# Mutating a minibinder against a Gluconobacter LUD domain

A helical phenylalanine offers its aromatic ring at this site on a LUD domain-containing protein from Gluconobacter, alongside a strand whose backbone is open to hydrogen bonding.

Target sequence: MSGSREAILGAIRSTHLQGEHPRPAVPLFDQAAPADLKALFQKSLERMGGKMLLTDVADPMAPVRQAIVKPGPVVSCVPEFEGDMKITPHTKPTDIAPVEYAVLRAAFGVAETGSLCFTEKQLHVNTTGFLPQHLIVLLDPAQIVYNLHNAYQRPEWLQAHYAVFQSGPSATADIEGVLVHGAQGVRSLSVLFQP

Starting minibinder, 78 residues: GKAAYFQHTPIKFRKDDPDDDKPKYKFLNIIAEKYEDEEKLTVSVKISDDNGNEEKKEYKVLPKDFKKFLIELLEEYS

Here is the predicted structure of the unmutated complex.
Amino acid sequence: MSGSREAILGAIRSTHLQGEHPRPAVPLFDQAAPADLKALFQKSLERMGGKMLLTDVADPMAPVRQAIVKPGPVVSCVPEFEGDMKITPHTKPTDIAPVEYAVLRAAFGVAETGSLCFTEKQLHVNTTGFLPQHLIVLLDPAQIVYNLHNAYQRPEWLQAHYAVFQSGPSATADIEGVLVHGAQGVRSLSVLFQP
Amino acid sequence: GKAAYFQHTPIKFRKDDPDDDKPKYKFLNIIAEKYEDEEKLTVSVKISDDNGNEEKKEYKVLPKDFKKFLIELLEEYS
Repeated sequence: MSGSREAILGAIRSTHLQGEHPRPAVPLFDQAAPADLKALFQKSLERMGGKMLLTDVADPMAPVRQAIVKPGPVVSCVPEFEGDMKITPHTKPTDIAPVEYAVLRAAFGVAETGSLCFTEKQLHVNTTGFLPQHLIVLLDPAQIVYNLHNAYQRPEWLQAHYAVFQSGPSATADIEGVLVHGAQGVRSLSVLFQP
Repeated sequence: GKAAYFQHTPIKFRKDDPDDDKPKYKFLNIIAEKYEDEEKLTVSVKISDDNGNEEKKEYKVLPKDFKKFLIELLEEYS
């Protein structure tokens, strides 16, 4: 038990955290996670270039429909929303590559980094998180953890055969106006809090 | 400045080996960058495993080929 899992988790933590941040103290109760992880997640998501959609109590999926503004295929991986196509066991990454919007559910969110965790259970085809032009992600606000240290303890991360953290969109337009077509990952990432 | 940016850290792959009681893990960190005066993306891939081994690879990939490159890269570890 002690060797491979601890080494892998340590390597991930070392690579991701130690190269870029002061080493944080382990939180004690007087430095406990912020009381409102939902608000912290939204702040971090927006800092990373993502967009938080406004909730609509009367019509929970209206914000999703309103976010789909560009023409093109829409794949849905969630039962709450019907797209133009579904992913089946026969779907290949090349079938996903032309998709304009993917609607996904995150396994959980990470408040400190504004990150979303997807596993094969949410993605169905592992590249669904990279190949569409835009992601619209449903996140249960009760499934938000404070930081990556907490995230690496989640059963969803530990048990998955494929798992990824998405921190904001992968591709952005350059401030100098240079465009790169079809080469980047996700151009926009929007999140709707949805239990 | 940079014209394009792709970063996912980490991506975890787990494989079960019928000849071994322990699953095998691979972790990928992928960064793709394009500087203003370059035609190709520089794609940096760090691969680590559950034995503490680390490997770094660098690829030059035309922007139009990047999605195909990602598909092929991720299939290698699936």

That phenylalanine, target F130, initially touched binder F6, H8, I11 and L74. The binder's first strand paired with the target's backbone, while its helix lay against target P93, L131 and the loop around Q184. All structures and binding effects here were predicted by a model, not measured in a laboratory. Each trial mutated the parent sequence, the best design up to that point.

## Trial 1: K12V/Y25F

K12V/Y25F was flagged for a possible loss of predicted affinity. On the binder's first strand, K12 had hydrogen bonded to the backbone of target W157, L158 and A160. Valine, lacking an amine, lost those bonds but stayed paired with target A163. Second-strand F25 met target W157, and the pose shifted, so neither mutation could be blamed alone. Both were dropped.

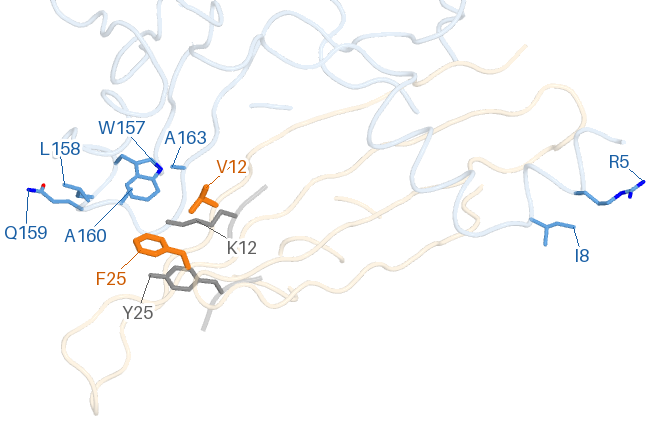
K12V/Y25F near target W157, L158 and A160, with old side chains gray, new ones orange and target residues blue. Here and below, any dashes link polar atoms that lie close in one sampled model; the text counts only contacts that most of the models share.

## Trial 2: K64V

K64V made for an essentially unchanged binder in the prediction. Helical K64 had only grazed target A183, and valine found no lasting contact, suggesting a peripheral position. The parent sequence stayed.

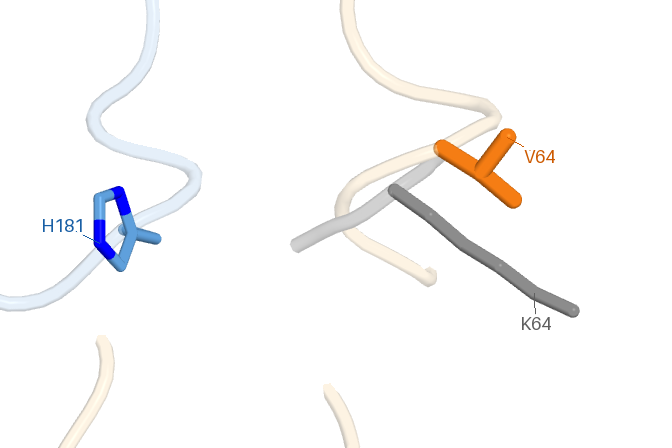
K64V beside target H181.

## Trial 3: L74V

L74V was predicted to stabilize the complex. The shorter side chain on the binder's helix still touched target F130 and also met T127 as the pose shifted. Less bulk may have let the helix settle more comfortably. L74V entered the parent sequence.

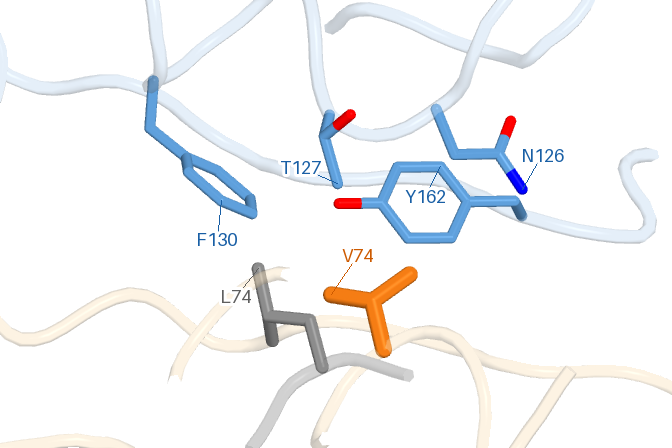
L74V with target N126, T127, F130 and Y162.

## Trial 4: A3Y/P10M/L70Y/V74M

With A3Y/P10M/L70Y/V74M, the modelled association seemed to deteriorate sharply. Binder M10 gained a backbone bond to target F165, while Y3 made only glancing contact. On the helix, Y70 spanned target T127 and F130, and M74 lost F130. Binder D16 also lost its bond to target H161. The bulkier helix residues may have crowded the site, but no cause was isolated, and nothing was kept.

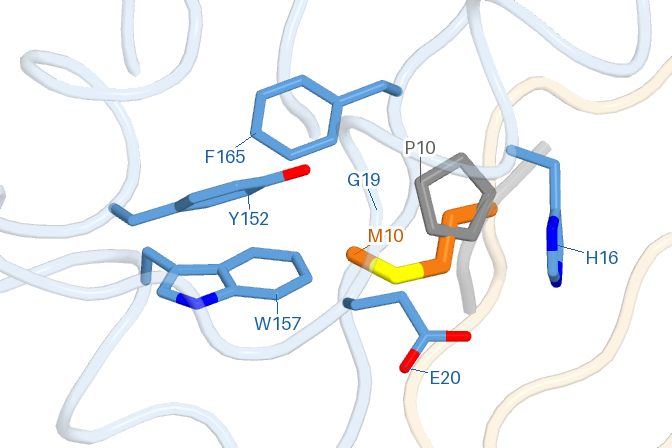
P10M with target H16, G19, W157 and F165.

## Trial 5: A4H/K12L

A4H/K12L registered as possibly neutral for predicted affinity. Binder H4 brushed target D174 and I175. L12 gave up lysine's side-chain hydrogen bonds but rested against target W157 and A163. Meanwhile, binder R14 gained bonds to the backbone of target W157 and A160, perhaps compensating. The parent sequence stood.

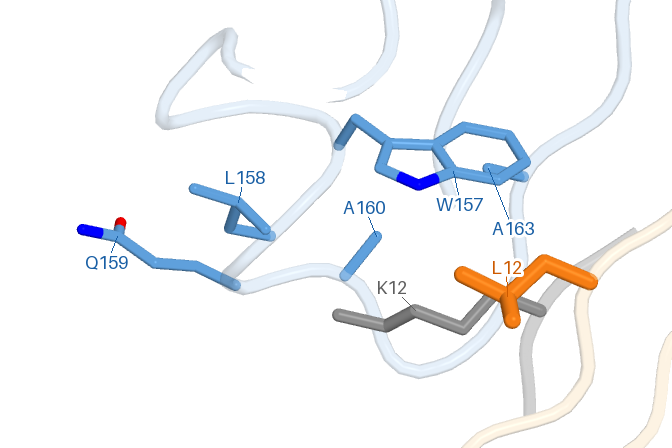
K12L with target W157, A160 and A163.

## Trial 6: P10F

Against the target, P10F gave a binder predicted to be about as good. The first-strand proline had touched target H16, whereas phenylalanine reached H21 and W157. It also formed a backbone bond with target F165, plausibly using the amide hydrogen that proline lacks. The contacts did not explain why no benefit followed, and the mutation was set aside.

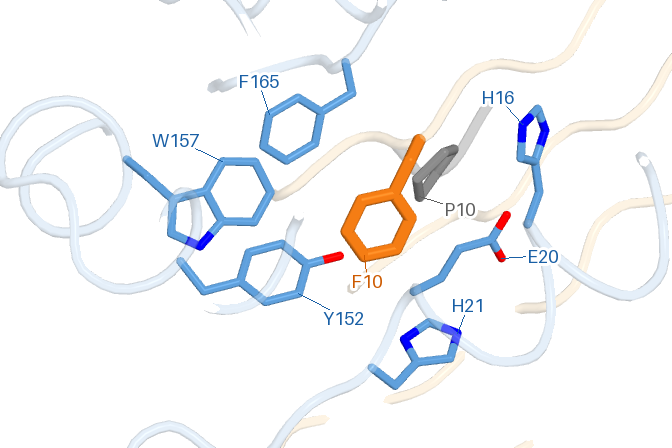
P10F with target H16, H21, W157 and F165.

## Trial 7: K12I/R14Q

The computed outcome of K12I/R14Q was a less stable complex. Binder I12 touched target Y162 but lost lysine's hydrogen bonds and the pairing with target A163. Binder R14 had bonded to the backbone of target L158, Q159 and H161, whereas Q14 held nothing consistently. This end of the strand appeared to have lost its anchoring, and the pair was discarded.

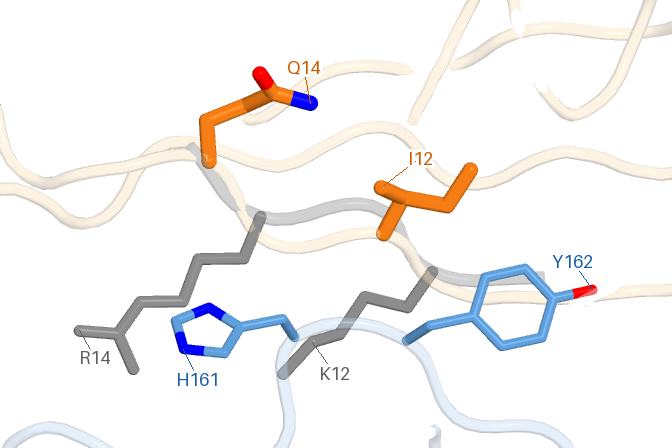
K12I/R14Q near target H161 and Y162, with the old binder laid onto the new pose.

## Trial 8: F6K

With F6K, the predicted association seemed to hold. The first strand lost its ring contacts with target F130 and G185, but K6 paired with target A171 and binder P10 with target F165. Backbone bonding may have offset the lost hydrophobic contact. The parent sequence kept F6.

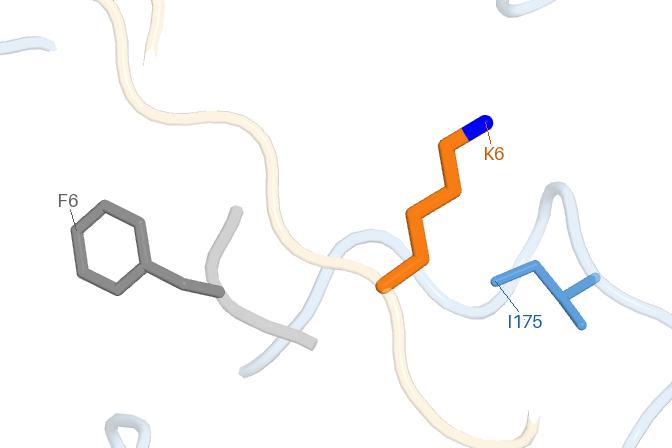
F6K near target I175, with the old binder superimposed on the new pose.

## Trial 9: Q7R/F66M

Q7R/F66M was flagged as possibly making no difference to predicted affinity. Strand residue R7 leaned on target S170, which glutamine had only skimmed. Helical M66 preserved the contact with target Q184 and added A183, suggesting that a flexible hydrophobic chain could stand in for the ring. Neither was carried forward.

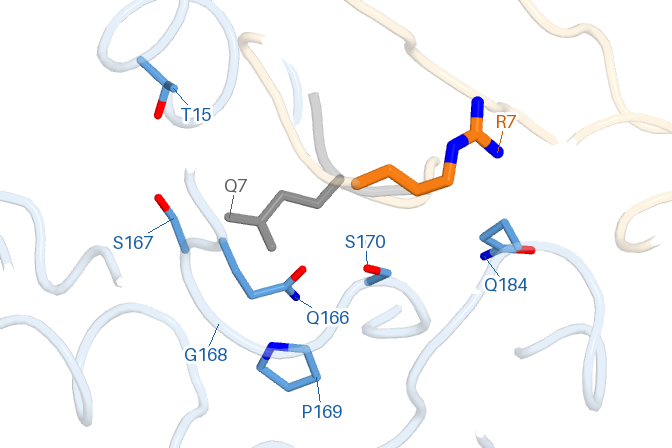
Q7R with target T15, P169 and S170.

## Trial 10: G1H/K12E/D49Y/P63Y

G1H/K12E/D49Y/P63Y made for a far worse predicted binder, which could not be placed reliably on the target. Binder G1, D49 and P63 had made little or no contact. K12E put a negative charge where lysine had bonded to target backbone oxygens, making it a plausible but unproven culprit. All were dropped.

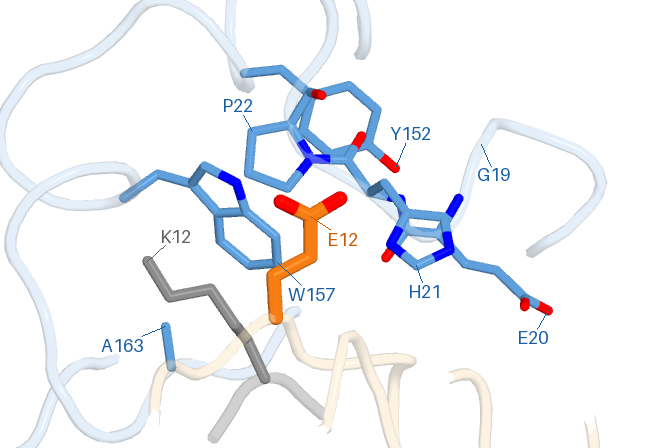
K12E near target Y152, W157 and A163, with the variant laid onto the earlier design's pose.

## Trial 11: Y5L/L41Q

Y5L/L41Q stabilized the modelled complex. Binder Y5 had touched target A171, while L5 lay against target Q184 and paired with its backbone. On the third strand, Q41 hydrogen bonded to that same glutamine, which the nonpolar L41 had scarcely reached. Either could have helped, and both joined the parent sequence.

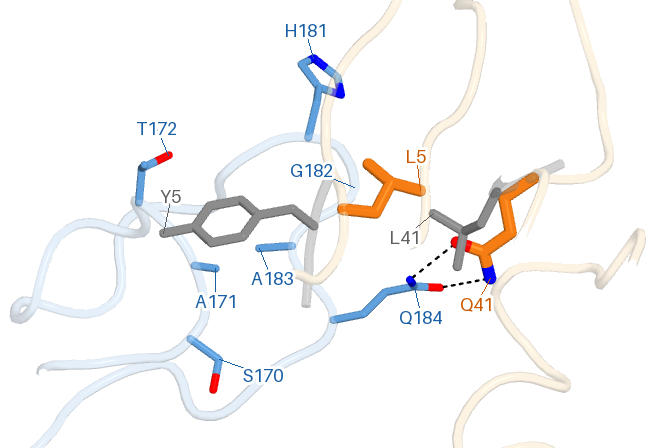
Y5L/L41Q with target A171 and Q184.

## Trial 12: F6Q/T9L

With F6Q/T9L, the computed association seemed to weaken. Binder Q6 traded ring contacts with target F130, S170 and G185 for pairing with A171. L9 touched target V164 but lacked the hydroxyl that had bonded to F165. Binder H8 also let go of target F130, V164 and Q166. Since F6K had been tolerated, losing the ring was probably not the whole explanation. Neither mutation was kept.

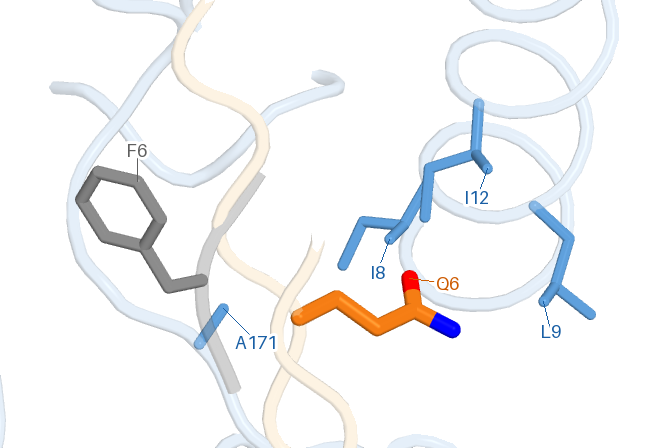
F6Q near target L9, I12 and A171, with the old binder laid onto the new pose.

## Trial 13: T9G/I11Y/S48N/P63H

T9G/I11Y/S48N/P63H raised a flag for a possible large loss of predicted affinity. Binder G9 lost threonine's bond to target F165, and Y11 left target F130 while touching Y162 and V164. Binder N48 had no regular partner, and H63 bonded to target Q184. Flexible glycine and bulky tyrosine may together have unsettled the first strand. The parent sequence remained.

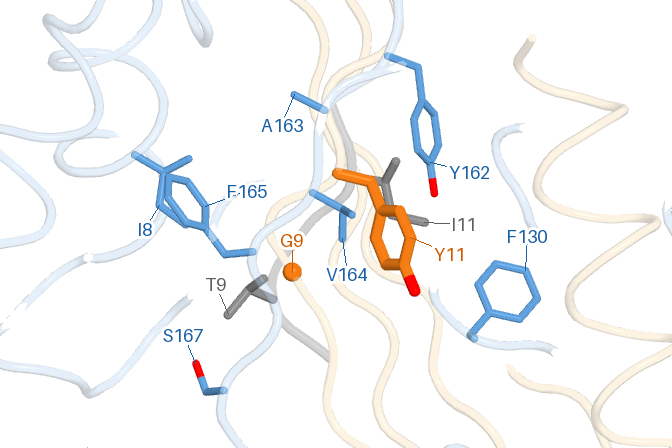
I11Y and T9G with target F130, Y162, V164 and F165.

## Trial 14: A4I/L5Y/T9A/P10F

Against the target, A4I/L5Y/T9A/P10F made for a better predicted binder. Unlike alanine, binder I4 paired with target T172 and touched L179. The restored Y5 nestled among target P169, L179, Q184 and V186, bonding to the V186 backbone. A9 exchanged threonine's hydrogen bond for contact with target F130, while F10 paired with target F165 and joined the rings of Y152, W157 and F165.

P10F alone had been neutral in an earlier parent sequence, so the gain may have reflected a reseating of the whole strand. All four were carried forward.

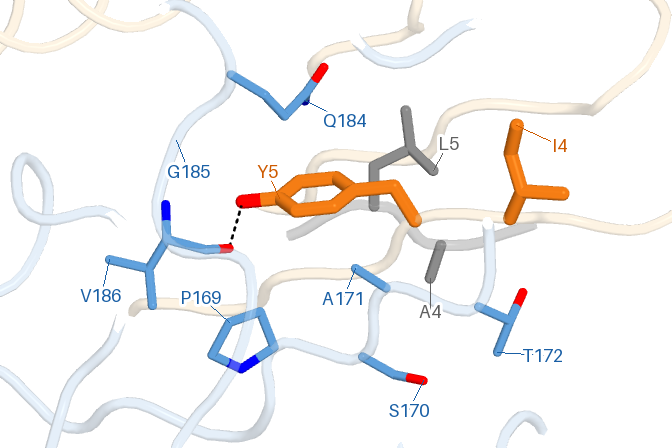
L5Y and A4I near target P169, T172, Q184 and V186, with the old binder superimposed on the new pose.

## Trial 15: Q7N/Q41L

Q7N/Q41L was predicted to destabilize the complex. The binder's shorter N7 no longer reached target P169, and L41 touched target Q184 without hydrogen bonding. Binder I4 and Y5 also lost their bonds to target T172 and V186, suggesting a loosened strand tip. Both glutamines stayed.

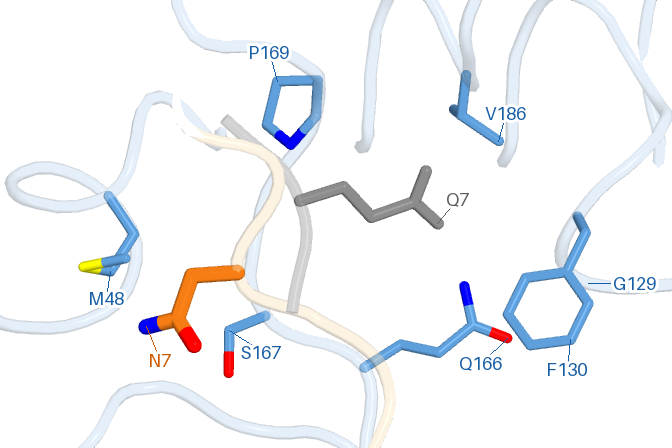
Q7N with target S167, P169 and V186.

## Trial 16: K67M/V74Y

With K67M/V74Y, the modelled association seemed to deteriorate severely, leaving no trustworthy pose. Helical K67 had bonded to the backbone of target A97 and L131, which methionine's side chain cannot do. Tyrosine added bulk where V74 had met target T127. Either could have disrupted the helix's fit, and both were rejected.

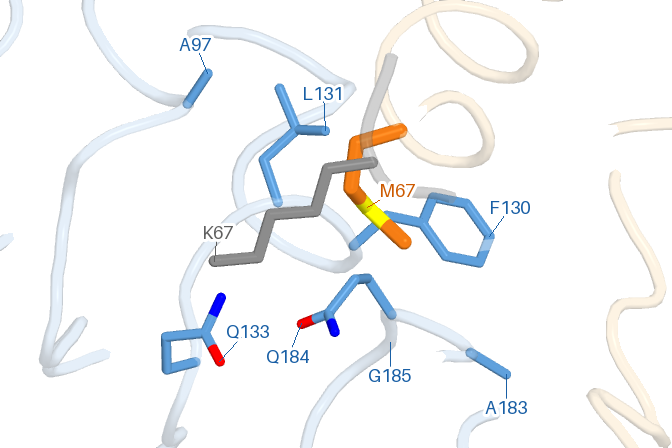
K67M with target A97, L131 and Q184.

## Trial 17: K12W/D16E/Q41L/K67W

K12W/D16E/Q41L/K67W was flagged for a possible steep fall in predicted affinity. Large rings replaced both backbone-binding lysines, the loop residue bonded to target H161 grew longer, and Q41 lost the amide that had bonded to target Q184. With the binder's placement uncertain, these effects could not be separated. None was kept.

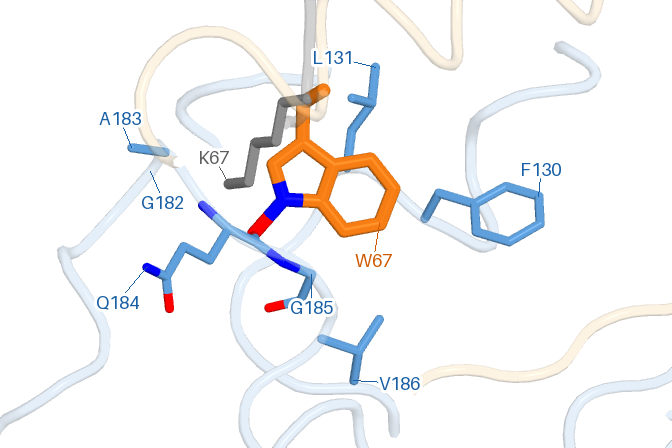
K67W with target F130, L131 and Q184.

## Trial 18: I4T/Q7W/A9L/D50S

I4T/Q7W/A9L/D50S yielded a worse binder in the prediction. Binder W7 and L9 both lay against target F130, while loop residue S50 lost aspartate's contact with target H21. The backbone partners of binder positions 4 and 6 slid from target T172 and S170 to A173 and A171, and binder Y5 lost target V186. The added bulk may have pushed the strand out of register. The parent sequence stood.

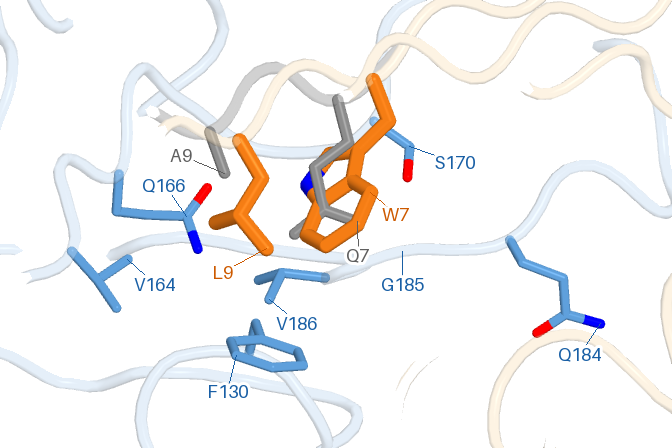
Q7W and A9L with target F130, V164, S170 and G185.

## The best design

The design from trial 14 ranked highest, with predicted binding far better than the start's. Its net mutations were A4I/T9A/P10F/L41Q/L74V, and its interface was modelled with confidence.

Final sequence: GKAIYFQHAFIKFRKDDPDDDKPKYKFLNIIAEKYEDEEKQTVSVKISDDNGNEEKKEYKVLPKDFKKFLIELVEEYS

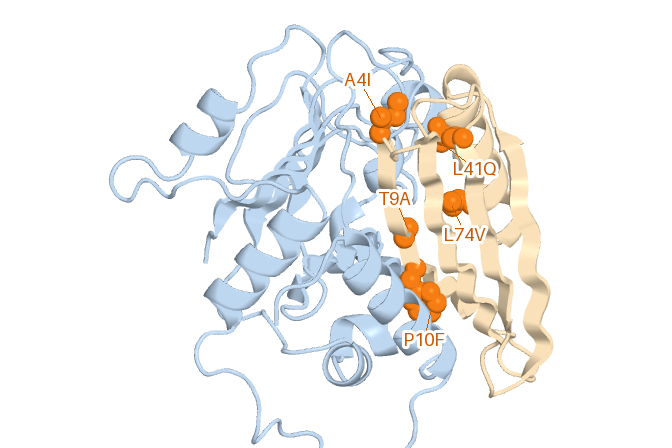
The whole final complex, with the target pale blue, the binder pale orange and side chains that differ from the start as orange spheres.

## What this target wants

The predictions favored a binder strand paired with target H161, A163, F165, S167, S170 and T172. In the best combination, hydrophobic I4 and aromatic Y5 met the target's loops, small A9 and aliphatic I11 faced target F130, and F10 sat among aromatic rings. Binder K12 and R14 donated hydrogen bonds to the backbone around target L158, and polar Q41 engaged target Q184. Most of these preferences emerged from combined mutations.

On the binder's helix, the predictions favored compact V74 beside target T127, the only improvement isolated by a single mutation, and lysine at 67 to reach the target's backbone. They disfavored combinations that enlarged position 74, replaced K67, removed K12 and R14 together, or put an acid at 12 or glycine at 9. Extra hydrophobic contact alone did not reliably improve predicted binding, so it is best added where strand pairing and polar anchors survive.